The target was the ribosomal-processing cysteine protease Prp from Lapidilactobacillus.

Target sequence: MIQVVLHHEGDLTTPIDGYRIYGHANYAEKGQDIVCAAVSVLSVTITDELEAPIIESHSDNTLGVTQFKDCPENRVLINALEHGLRSIQRDYGGFIAVNDATGGW

Starting nanobody, numbered sequentially along the chain: EVQLVESGGGLVQTGDSLRLSCAASGSDGVFNAMAWFRQAPGKQRELVARVILTGRAHYADFAKVRFTISRDTAKQTVYLQMSSLRPEDTAVYYCAVRLLFRLYWGQGTQVTVSS

Predicted starting complex, target first:
């Protein structure tokens, strides 16, 4: 199952200020897993388009992104990321979990 | 396995220019992005610039005027042209390349800018 953590600045009504994505969907064989492919293309594309400054961390097939610039361009990109990830969860709920977090990671 | 070879760092004076190079090898695929990060003593590693597959580049605010990132996709090499260097640019500069979720790091090259 893919695990997504959307981190919020304060409470859950505040903007997303970070995200972490890890795990495998196990929807199909490697190279044919459309859930893994959708999450990968969406998350990598959004991350690569973010305006700096940005902190990226990578460990154990985990993408972590924090402390990105608070600007309108990044807000649009992060909104698109959330919309896409929650849409994938709606259609493939057994293979991806999207969770919201506050405070520490 | 992906390997990164960085070059072009050194000791320079305020106002000087440097060109950093990073050659990537060991991948059968094209990298989604190639980037330069930097880390000054006691600070977190921060993005300097990233160039993506389409050739679009993203710069930190401190770099937008003075630095230019470029890539040669055929050579799998990324460059950072640094101009008008200042003491605050002193850091270890790291090459990074992205293949999906994986971000591979170079060993870093020291850039020191003296007054």
């Amino acid at each position: 199952m893919i695990q997504v953590v959307l981190h919020h600045e304060g409470d859950l009504t505040t903007p997303i200020d970070g995200y972490r994505i890890y795990g495998h969907a196990n929807y199909a064989e490697k190279g044919q897993d459309i859930v893994c492919a959708a999450v990968s293309v969406l998350s990598v594309t959004i991350t690569d388009e973010l305006e700096a400054p940005i902190i990226e961390s990578h460990s154990d097939n985990t993408l972590g992104v924090t402390q990105f610039k608070d600007c309108p361009e990044n807000r649009v990109l992060i909104n698109a990321l959330e919309h896409g990830l929650r849409s994938i969860q709606r259609d493939y709920g057994g293979f991806i979990a999207v969770n919201d977090a506050t405070g520490g990671w | 396995e992906v390997q990164l070879v960085e070059s072009g760092g050194g000791l320079v004076q305020t106002g000087d220019s440097l060109r950093l190079s990073c050659a990537a090898s060991g991948s059968d695929g094209v990298f989604n992005a190639m980037a330069w990060f930097r880390q000054a003593p006691g600070k977190q590693r921060e993005l300097v610039a990233r160039v993506i597959l389409t050739g679009r580049a993203h710069y930190a605010d401190f770099a937008k005027v003075r630095f230019t990132i470029s890539r040669d996709t055929a050579k799998q090499t990324v460059y950072l042209q640094m101009s008008s260097l200042r003491p605050e640019d002193t850091a270890v500069y790291y090459c990074a390349v992205r293949l999906l979720f994986r971000l591979y790091w170079g060993q870093g090259t020291q850039v020191t800018v003296s007054s």

All structures and binding effects described here, however plausible, were computed rather than measured.

The first variant combined Arg50→His and His58→Lys in CDR2 with Phe101→Leu in CDR3, and was expected to be a weaker binder than its parent, the starting nanobody. In the parent, Arg50 grazed the target's Thr47 and Asp48, His58 lay against its Glu49 and hydrogen-bonded to Glu51, and Phe101 rested on its Ile21, Ser40 and Leu63. The variant could not be placed reliably, and the three effects could not be separated.

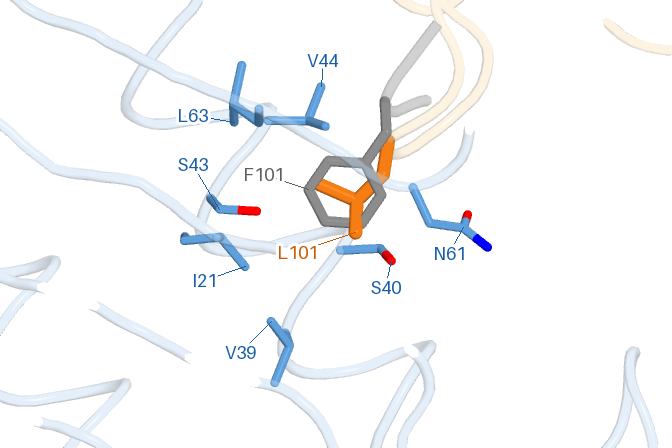
Phe101→Leu near the target's Ile21, Ser40 and Leu63, with the old side chain gray, the new one orange and target residues blue. Here and below, any dashes link polar atoms that lie close in one sampled model; the discussion ignores those that don't recur across predictions.

Pairing Asn32→Tyr in CDR1 with Leu100→Asp in CDR3 was predicted to weaken binding greatly. Asn32 had packed against Val44 on a target helix, which Leu100 also brushed. No dependable pose emerged, but a bulky ring or a carboxylate might have been hard to accommodate beside this nonpolar residue.

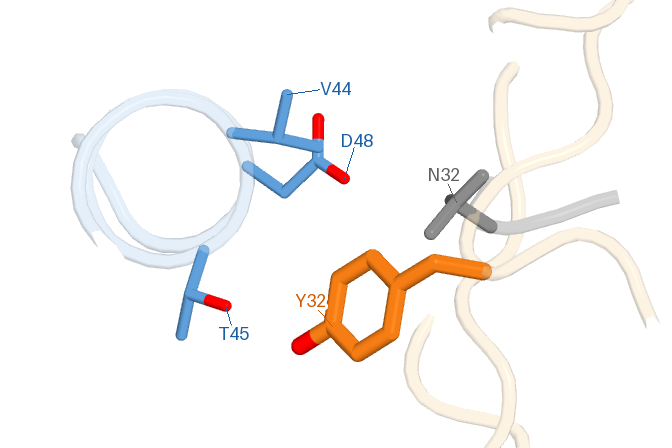
Asn32→Tyr beside the target's Val44, Thr45 and Asp48.

With Arg56→Tyr alone, in CDR2, computed binding fell steeply. The arginine had formed a salt bridge with the target's Glu49, which a neutral tyrosine could not reproduce. Losing that charge pair probably explained why the variant found no convincing pose.

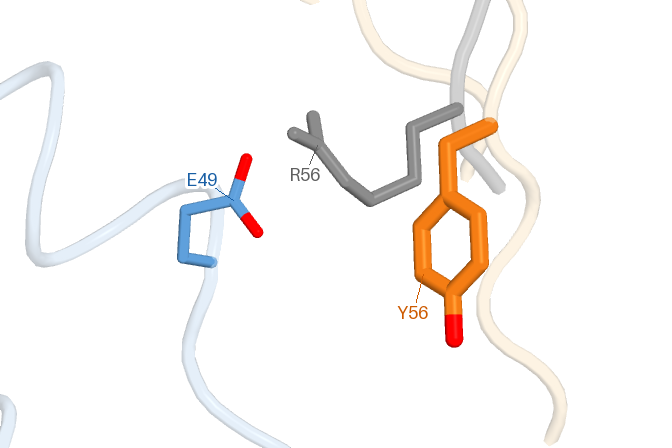
Arg56→Tyr and the target's Glu49.

Arg50→Tyr was likewise expected to give a much weaker binder. Its position on the target was uncertain, and the arginine's faint contacts with the target's Thr47 and Asp48 hardly accounted for so large a loss. A flexible, positive side chain may have suited this acidic region better than a rigid ring.

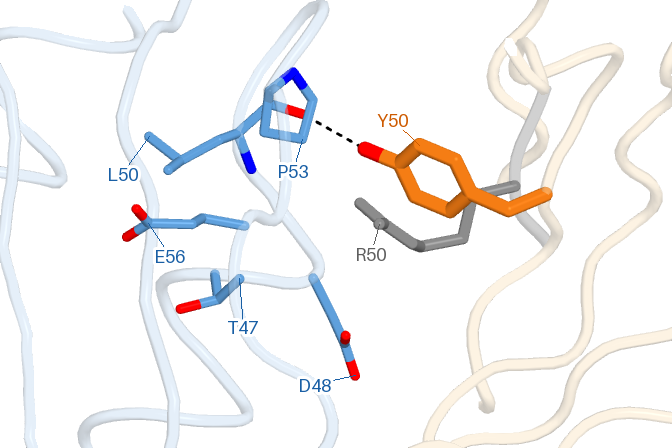
Arg50→Tyr near the target's Thr47, Asp48 and Leu50.

Phe101→Tyr was predicted to strengthen binding, and this variant became the parent. The ring still met the target's Ile21 and Leu63, and exchanged Ser40 for Ser43, Val44 and the stretch from Asp60 to Thr62. It also gained a hydrogen bond to Ser43 and a backbone hydrogen bond with Ser57, while the nanobody's Arg102 settled against the target's Ser59. The added hydroxyl apparently let one residue serve both the nonpolar and polar parts of this site.

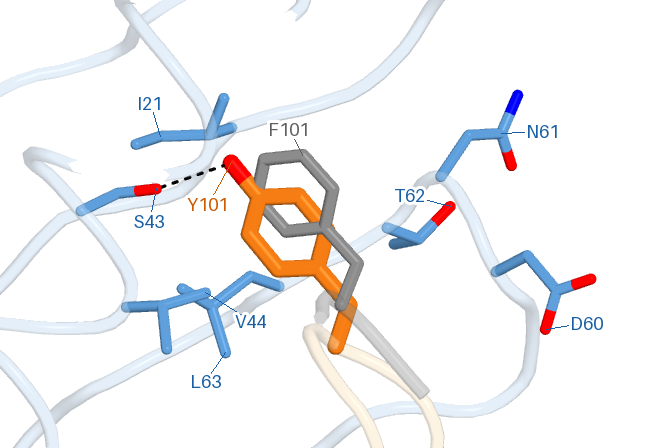
Phe101→Tyr among the target's Ile21, Ser43, Val44 and Asp60 to Leu63.

When Ile52→Ala in CDR2 was joined by Arg98→Gln and Arg102→Ser in CDR3, computed binding dropped sharply. Ile52 had lain against the target's Asp48 and Glu49, and the arginines had formed salt bridges with its Asp48 and Asp60, respectively. The variant had no reliable pose, plausibly because it surrendered packing and two positive charges at once.

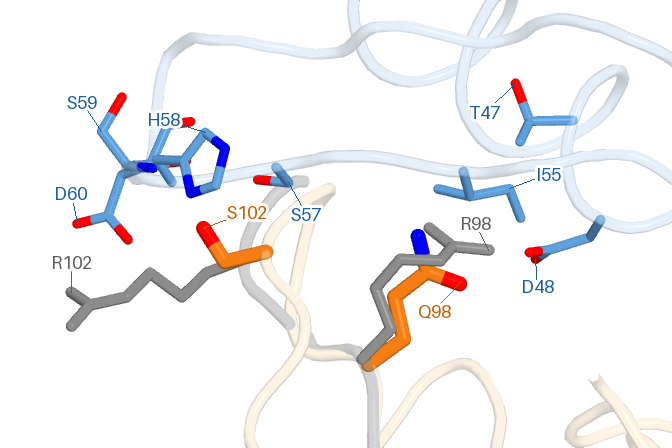
Arg102→Ser and Arg98→Gln near the target's Asp48, Ser59 and Asp60, with the variant laid onto the parent's pose.

A variant carrying Arg50→Asn, Arg98→Ile and Tyr101→Glu was expected to be a far weaker binder. In the current parent, Arg50 hydrogen-bonded to the backbone of the target's Asp48 and Leu50 and touched Pro53, while Arg98 paired with Asp48. Removing both cations and replacing the well-packed tyrosine with an acid probably made a poor match for an acidic surface, although no trustworthy pose was obtained.

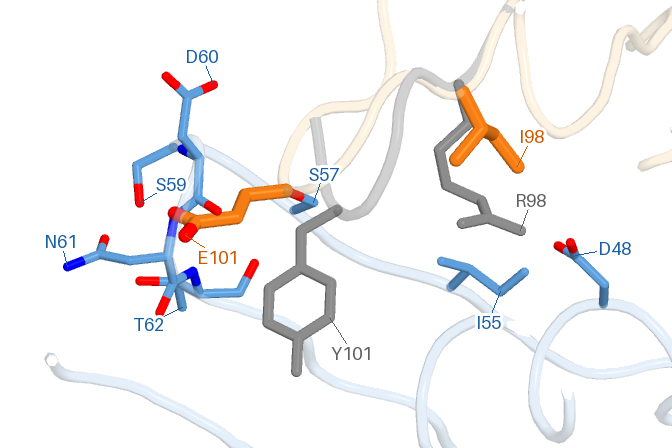
Tyr101→Glu and Arg98→Ile near the target's Asp48, Asp60 and Asn61, with the variant laid onto the parent's pose.

Computed binding went up with Ala33→Ser in CDR1 plus Arg102→Lys and Leu103→Met in CDR3, and all three were carried forward. Ser33, like the alanine, only grazed the target's Asp48. Lys102 packed against the target's Ser59 and Asp60 without the arginine's salt bridge, and Met103 kept a faint contact with Ser57 but not Ile55. These contacts did not explain the gain, nor could any one mutation be credited.

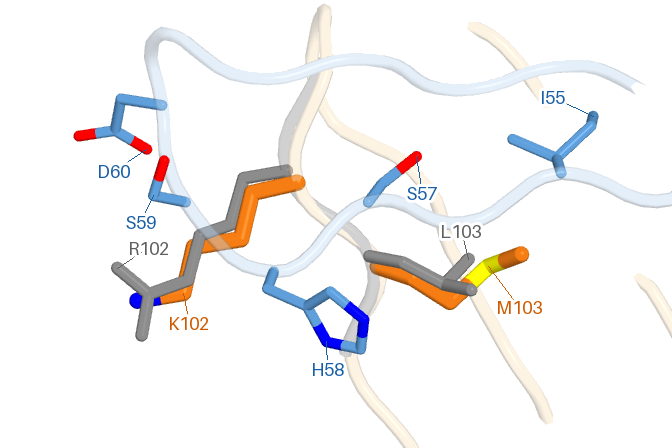
Arg102→Lys and Leu103→Met alongside the target's Ser57, Ser59 and Asp60.

The single mutation Arg56→Asn was predicted to weaken binding severely. The short, neutral amide scarcely reached the target's Glu49, and the salt bridge disappeared. Together with the tyrosine result, this suggested that the position needed a long, positively charged side chain.

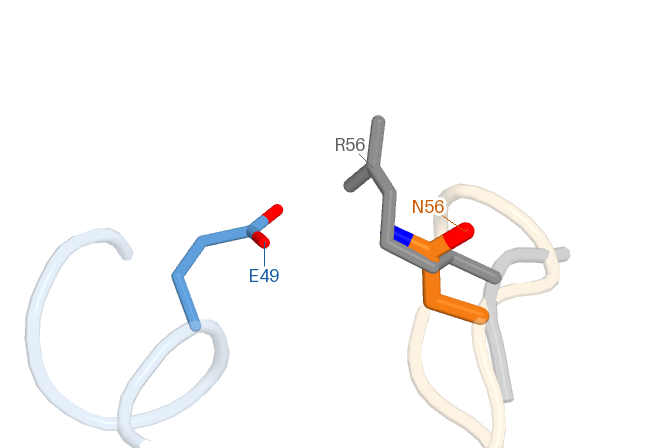
Arg56→Asn opposite the target's Glu49.

Two reversions, Tyr101→Phe and Met103→Leu, sent computed binding far down. Phenylalanine kept most of the packing and the backbone bond with the target's Ser57, and regained Ser40, but lost the Ser43 hydrogen bond and the Asp60 contact. Leu103 sat more closely against Ser57 than methionine had. Given the earlier gain from tyrosine alone, the missing hydroxyl was the likelier cause, though the leucine may have contributed.

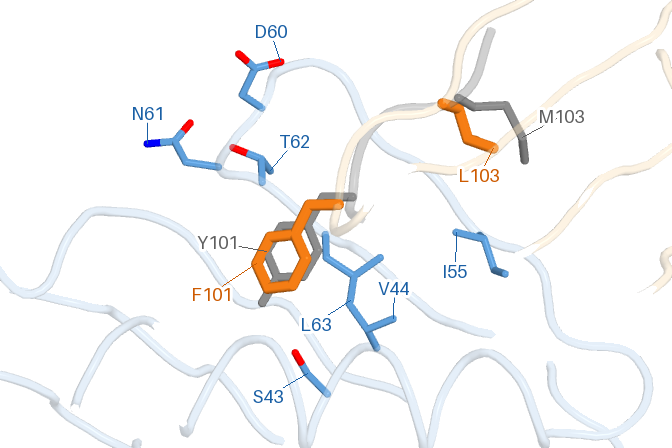
Tyr101→Phe and Met103→Leu near the target's Ser43, Ile55 and Asp60.

Met103→Asn was expected to yield a weaker binder. Asparagine made a backbone hydrogen bond with the target's Ser57, which methionine had merely brushed. However, the nanobody's Tyr101 lost contact with the target's Asp60, and its Lys102 with Ser59, so the new bond seemed to come at the expense of neighbouring CDR3 packing.

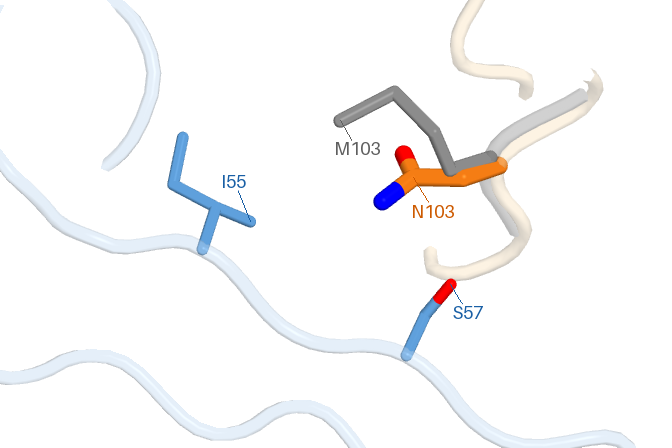
Met103→Asn beside the target's Ile55 and Ser57.

Computed binding also went down with Arg50→Lys. Lysine preserved the hydrogen bonds to the backbone of the target's Asp48 and Leu50, and added packing on Asp48. Elsewhere, the nanobody's Asp61 gained a salt bridge with the target's Lys69, while Lys102 left the target's Ser59. The contacts offered no clear explanation, but positive charge alone appeared insufficient to replace arginine.

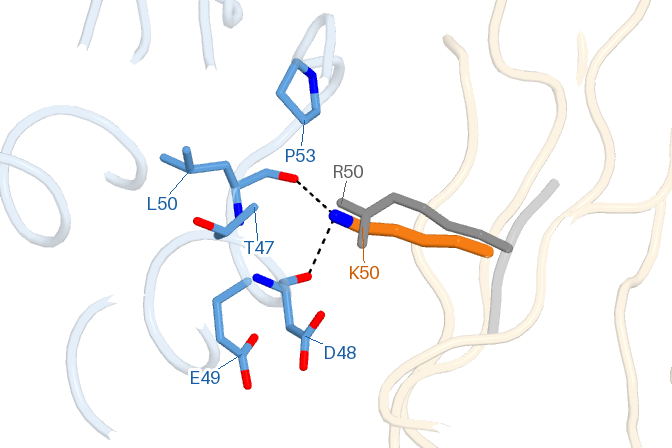
Arg50→Lys near the target's Asp48 and Leu50.

His58→Phe together with Leu100→Gly was predicted to strengthen binding, making this variant the new parent. Position 58 traded a hydrogen bond to the target's Glu51 for packing on Glu49, perhaps against the nonpolar part of that side chain. Leu100 had only skimmed the target's Ser40 and Val44, and glycine still grazed Val44, so little contact was sacrificed. Either mutation could have produced the gain.

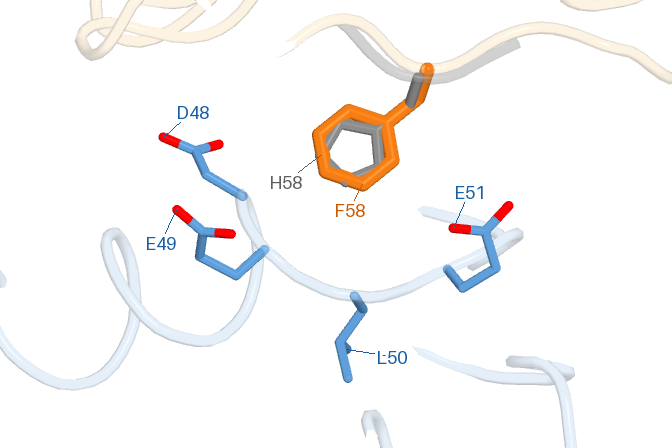
His58→Phe beside the target's Glu49 and Glu51.

Combining Ile52→Lys, Tyr101→His and Lys102→Arg gave what was expected to be a much weaker binder. In the parent, Ile52 rested on the target's Asp48, Lys102 on its Ser59 and Asp60, and Tyr101 bonded to its Ser43 amid extensive packing. The variant could not be positioned with confidence. Since Arg102 had been tolerated earlier, suspicion fell mainly on the smaller ring at 101 or the charge at 52.

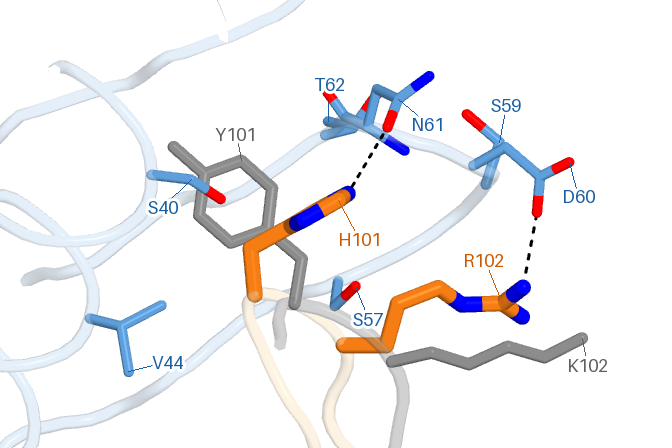
Tyr101→His and Lys102→Arg near the target's Val44, Ser59 and Asp60.

On its own, Tyr101→Asn caused a large fall in computed binding. No credible pose remained. Asparagine could form hydrogen bonds, but was presumably too small to span the target's Ile21, Val44 and Leu63 while reaching Ser43, so polarity without the ring seemed inadequate.

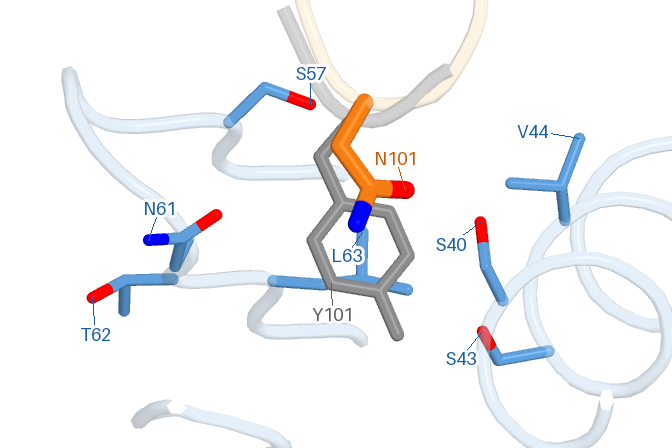
Tyr101→Asn near the target's Ser43, Val44 and Leu63.

Ile52→Asn, Phe58→Asn and Tyr101→Met were together predicted to weaken binding greatly. The pose shifted: Met101 lay on the target's Ser40 and Val41, and both asparagines made only glancing contacts along its Asp48 to Glu51 stretch. The nanobody's Ser33 gained a hydrogen bond and Arg50 a salt bridge and packing, all with the target's Asp48, but Arg50 lost its bond to Leu50 and Lys102 its Ser59 contact. The new polar interactions apparently could not compensate for the lost packing.

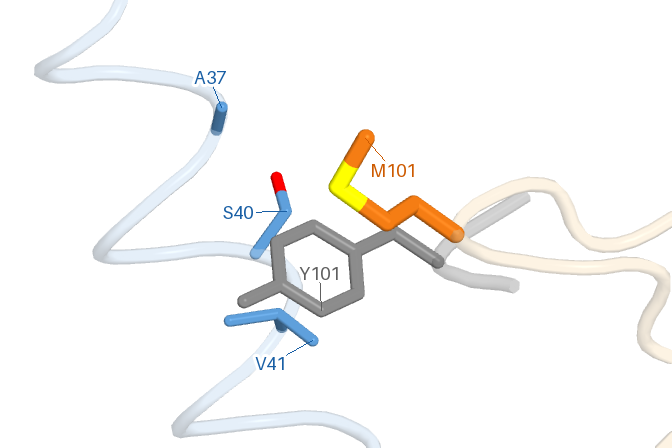
Tyr101→Met near the target's Ala37, Ser40 and Val41, with the parent laid onto the new pose.

With Arg50→Trp, Ile52→Leu and Arg98→Lys, computed binding again went far down. The parent's residues had all converged on the target's Asp48, through a backbone hydrogen bond, packing and a salt bridge, respectively, and the variant had no dependable pose. Tryptophan was the most drastic substitution, and Arg50 had already proved sensitive, but the two conservative mutations could not be cleared.

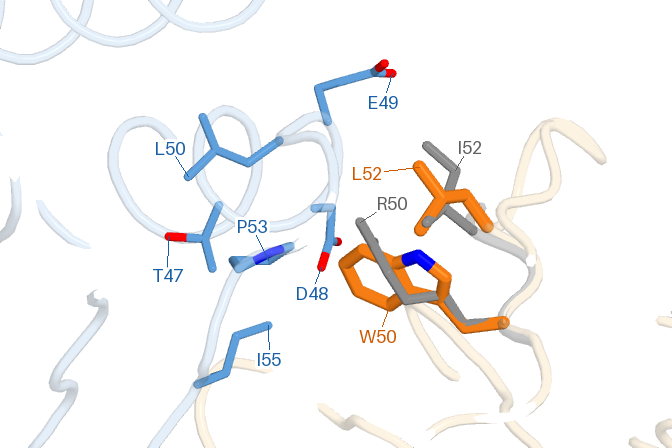
Arg50→Trp and Ile52→Leu near the target's Asp48 and Leu50, with the variant laid onto the parent's pose.

The best design overall carried Ala33→Ser, His58→Phe, Leu100→Gly, Phe101→Tyr, Arg102→Lys and Leu103→Met. It was expected to be a far stronger binder than the starting nanobody, although its modelled interface was only moderately certain.

Final sequence: EVQLVESGGGLVQTGDSLRLSCAASGSDGVFNSMAWFRQAPGKQRELVARVILTGRAFYADFAKVRFTISRDTAKQTVYLQMSSLRPEDTAVYYCAVRLGYKMYWGQGTQVTVSS

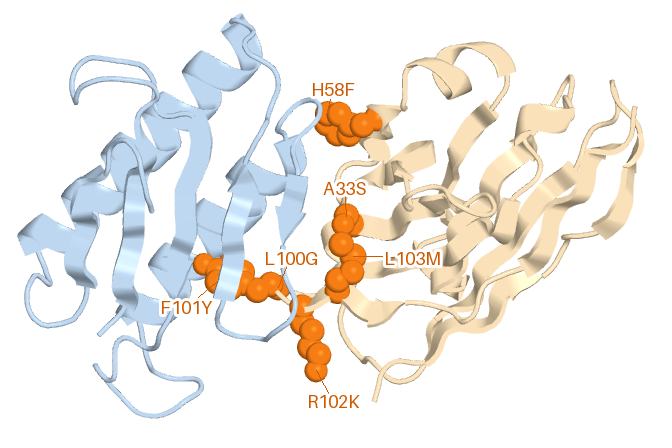
The final complex, with the target pale blue, the nanobody pale orange and side chains differing from the start as orange spheres.

The predictions favored a binder anchored by tyrosine at 101, its ring against the target's Ile21, Val44 and Leu63 and its hydroxyl available to Ser43. Along the target's acidic stretch, they favored arginine at 56 for Glu49 and at 50 for the backbone of Asp48 and Leu50. Support for the binder's Arg98 and Ile52 against Asp48, Asn32 against Val44, Phe58 against Glu49, Lys102 against Ser59 and Asp60, and glycine at 100 was less direct, because those positions changed only in combinations. Methionine was preferred to asparagine at 103. The changes to avoid, on these predictions, were neutralizing Arg56, replacing Arg50 even with lysine, and giving up either the ring or the hydroxyl of Tyr101.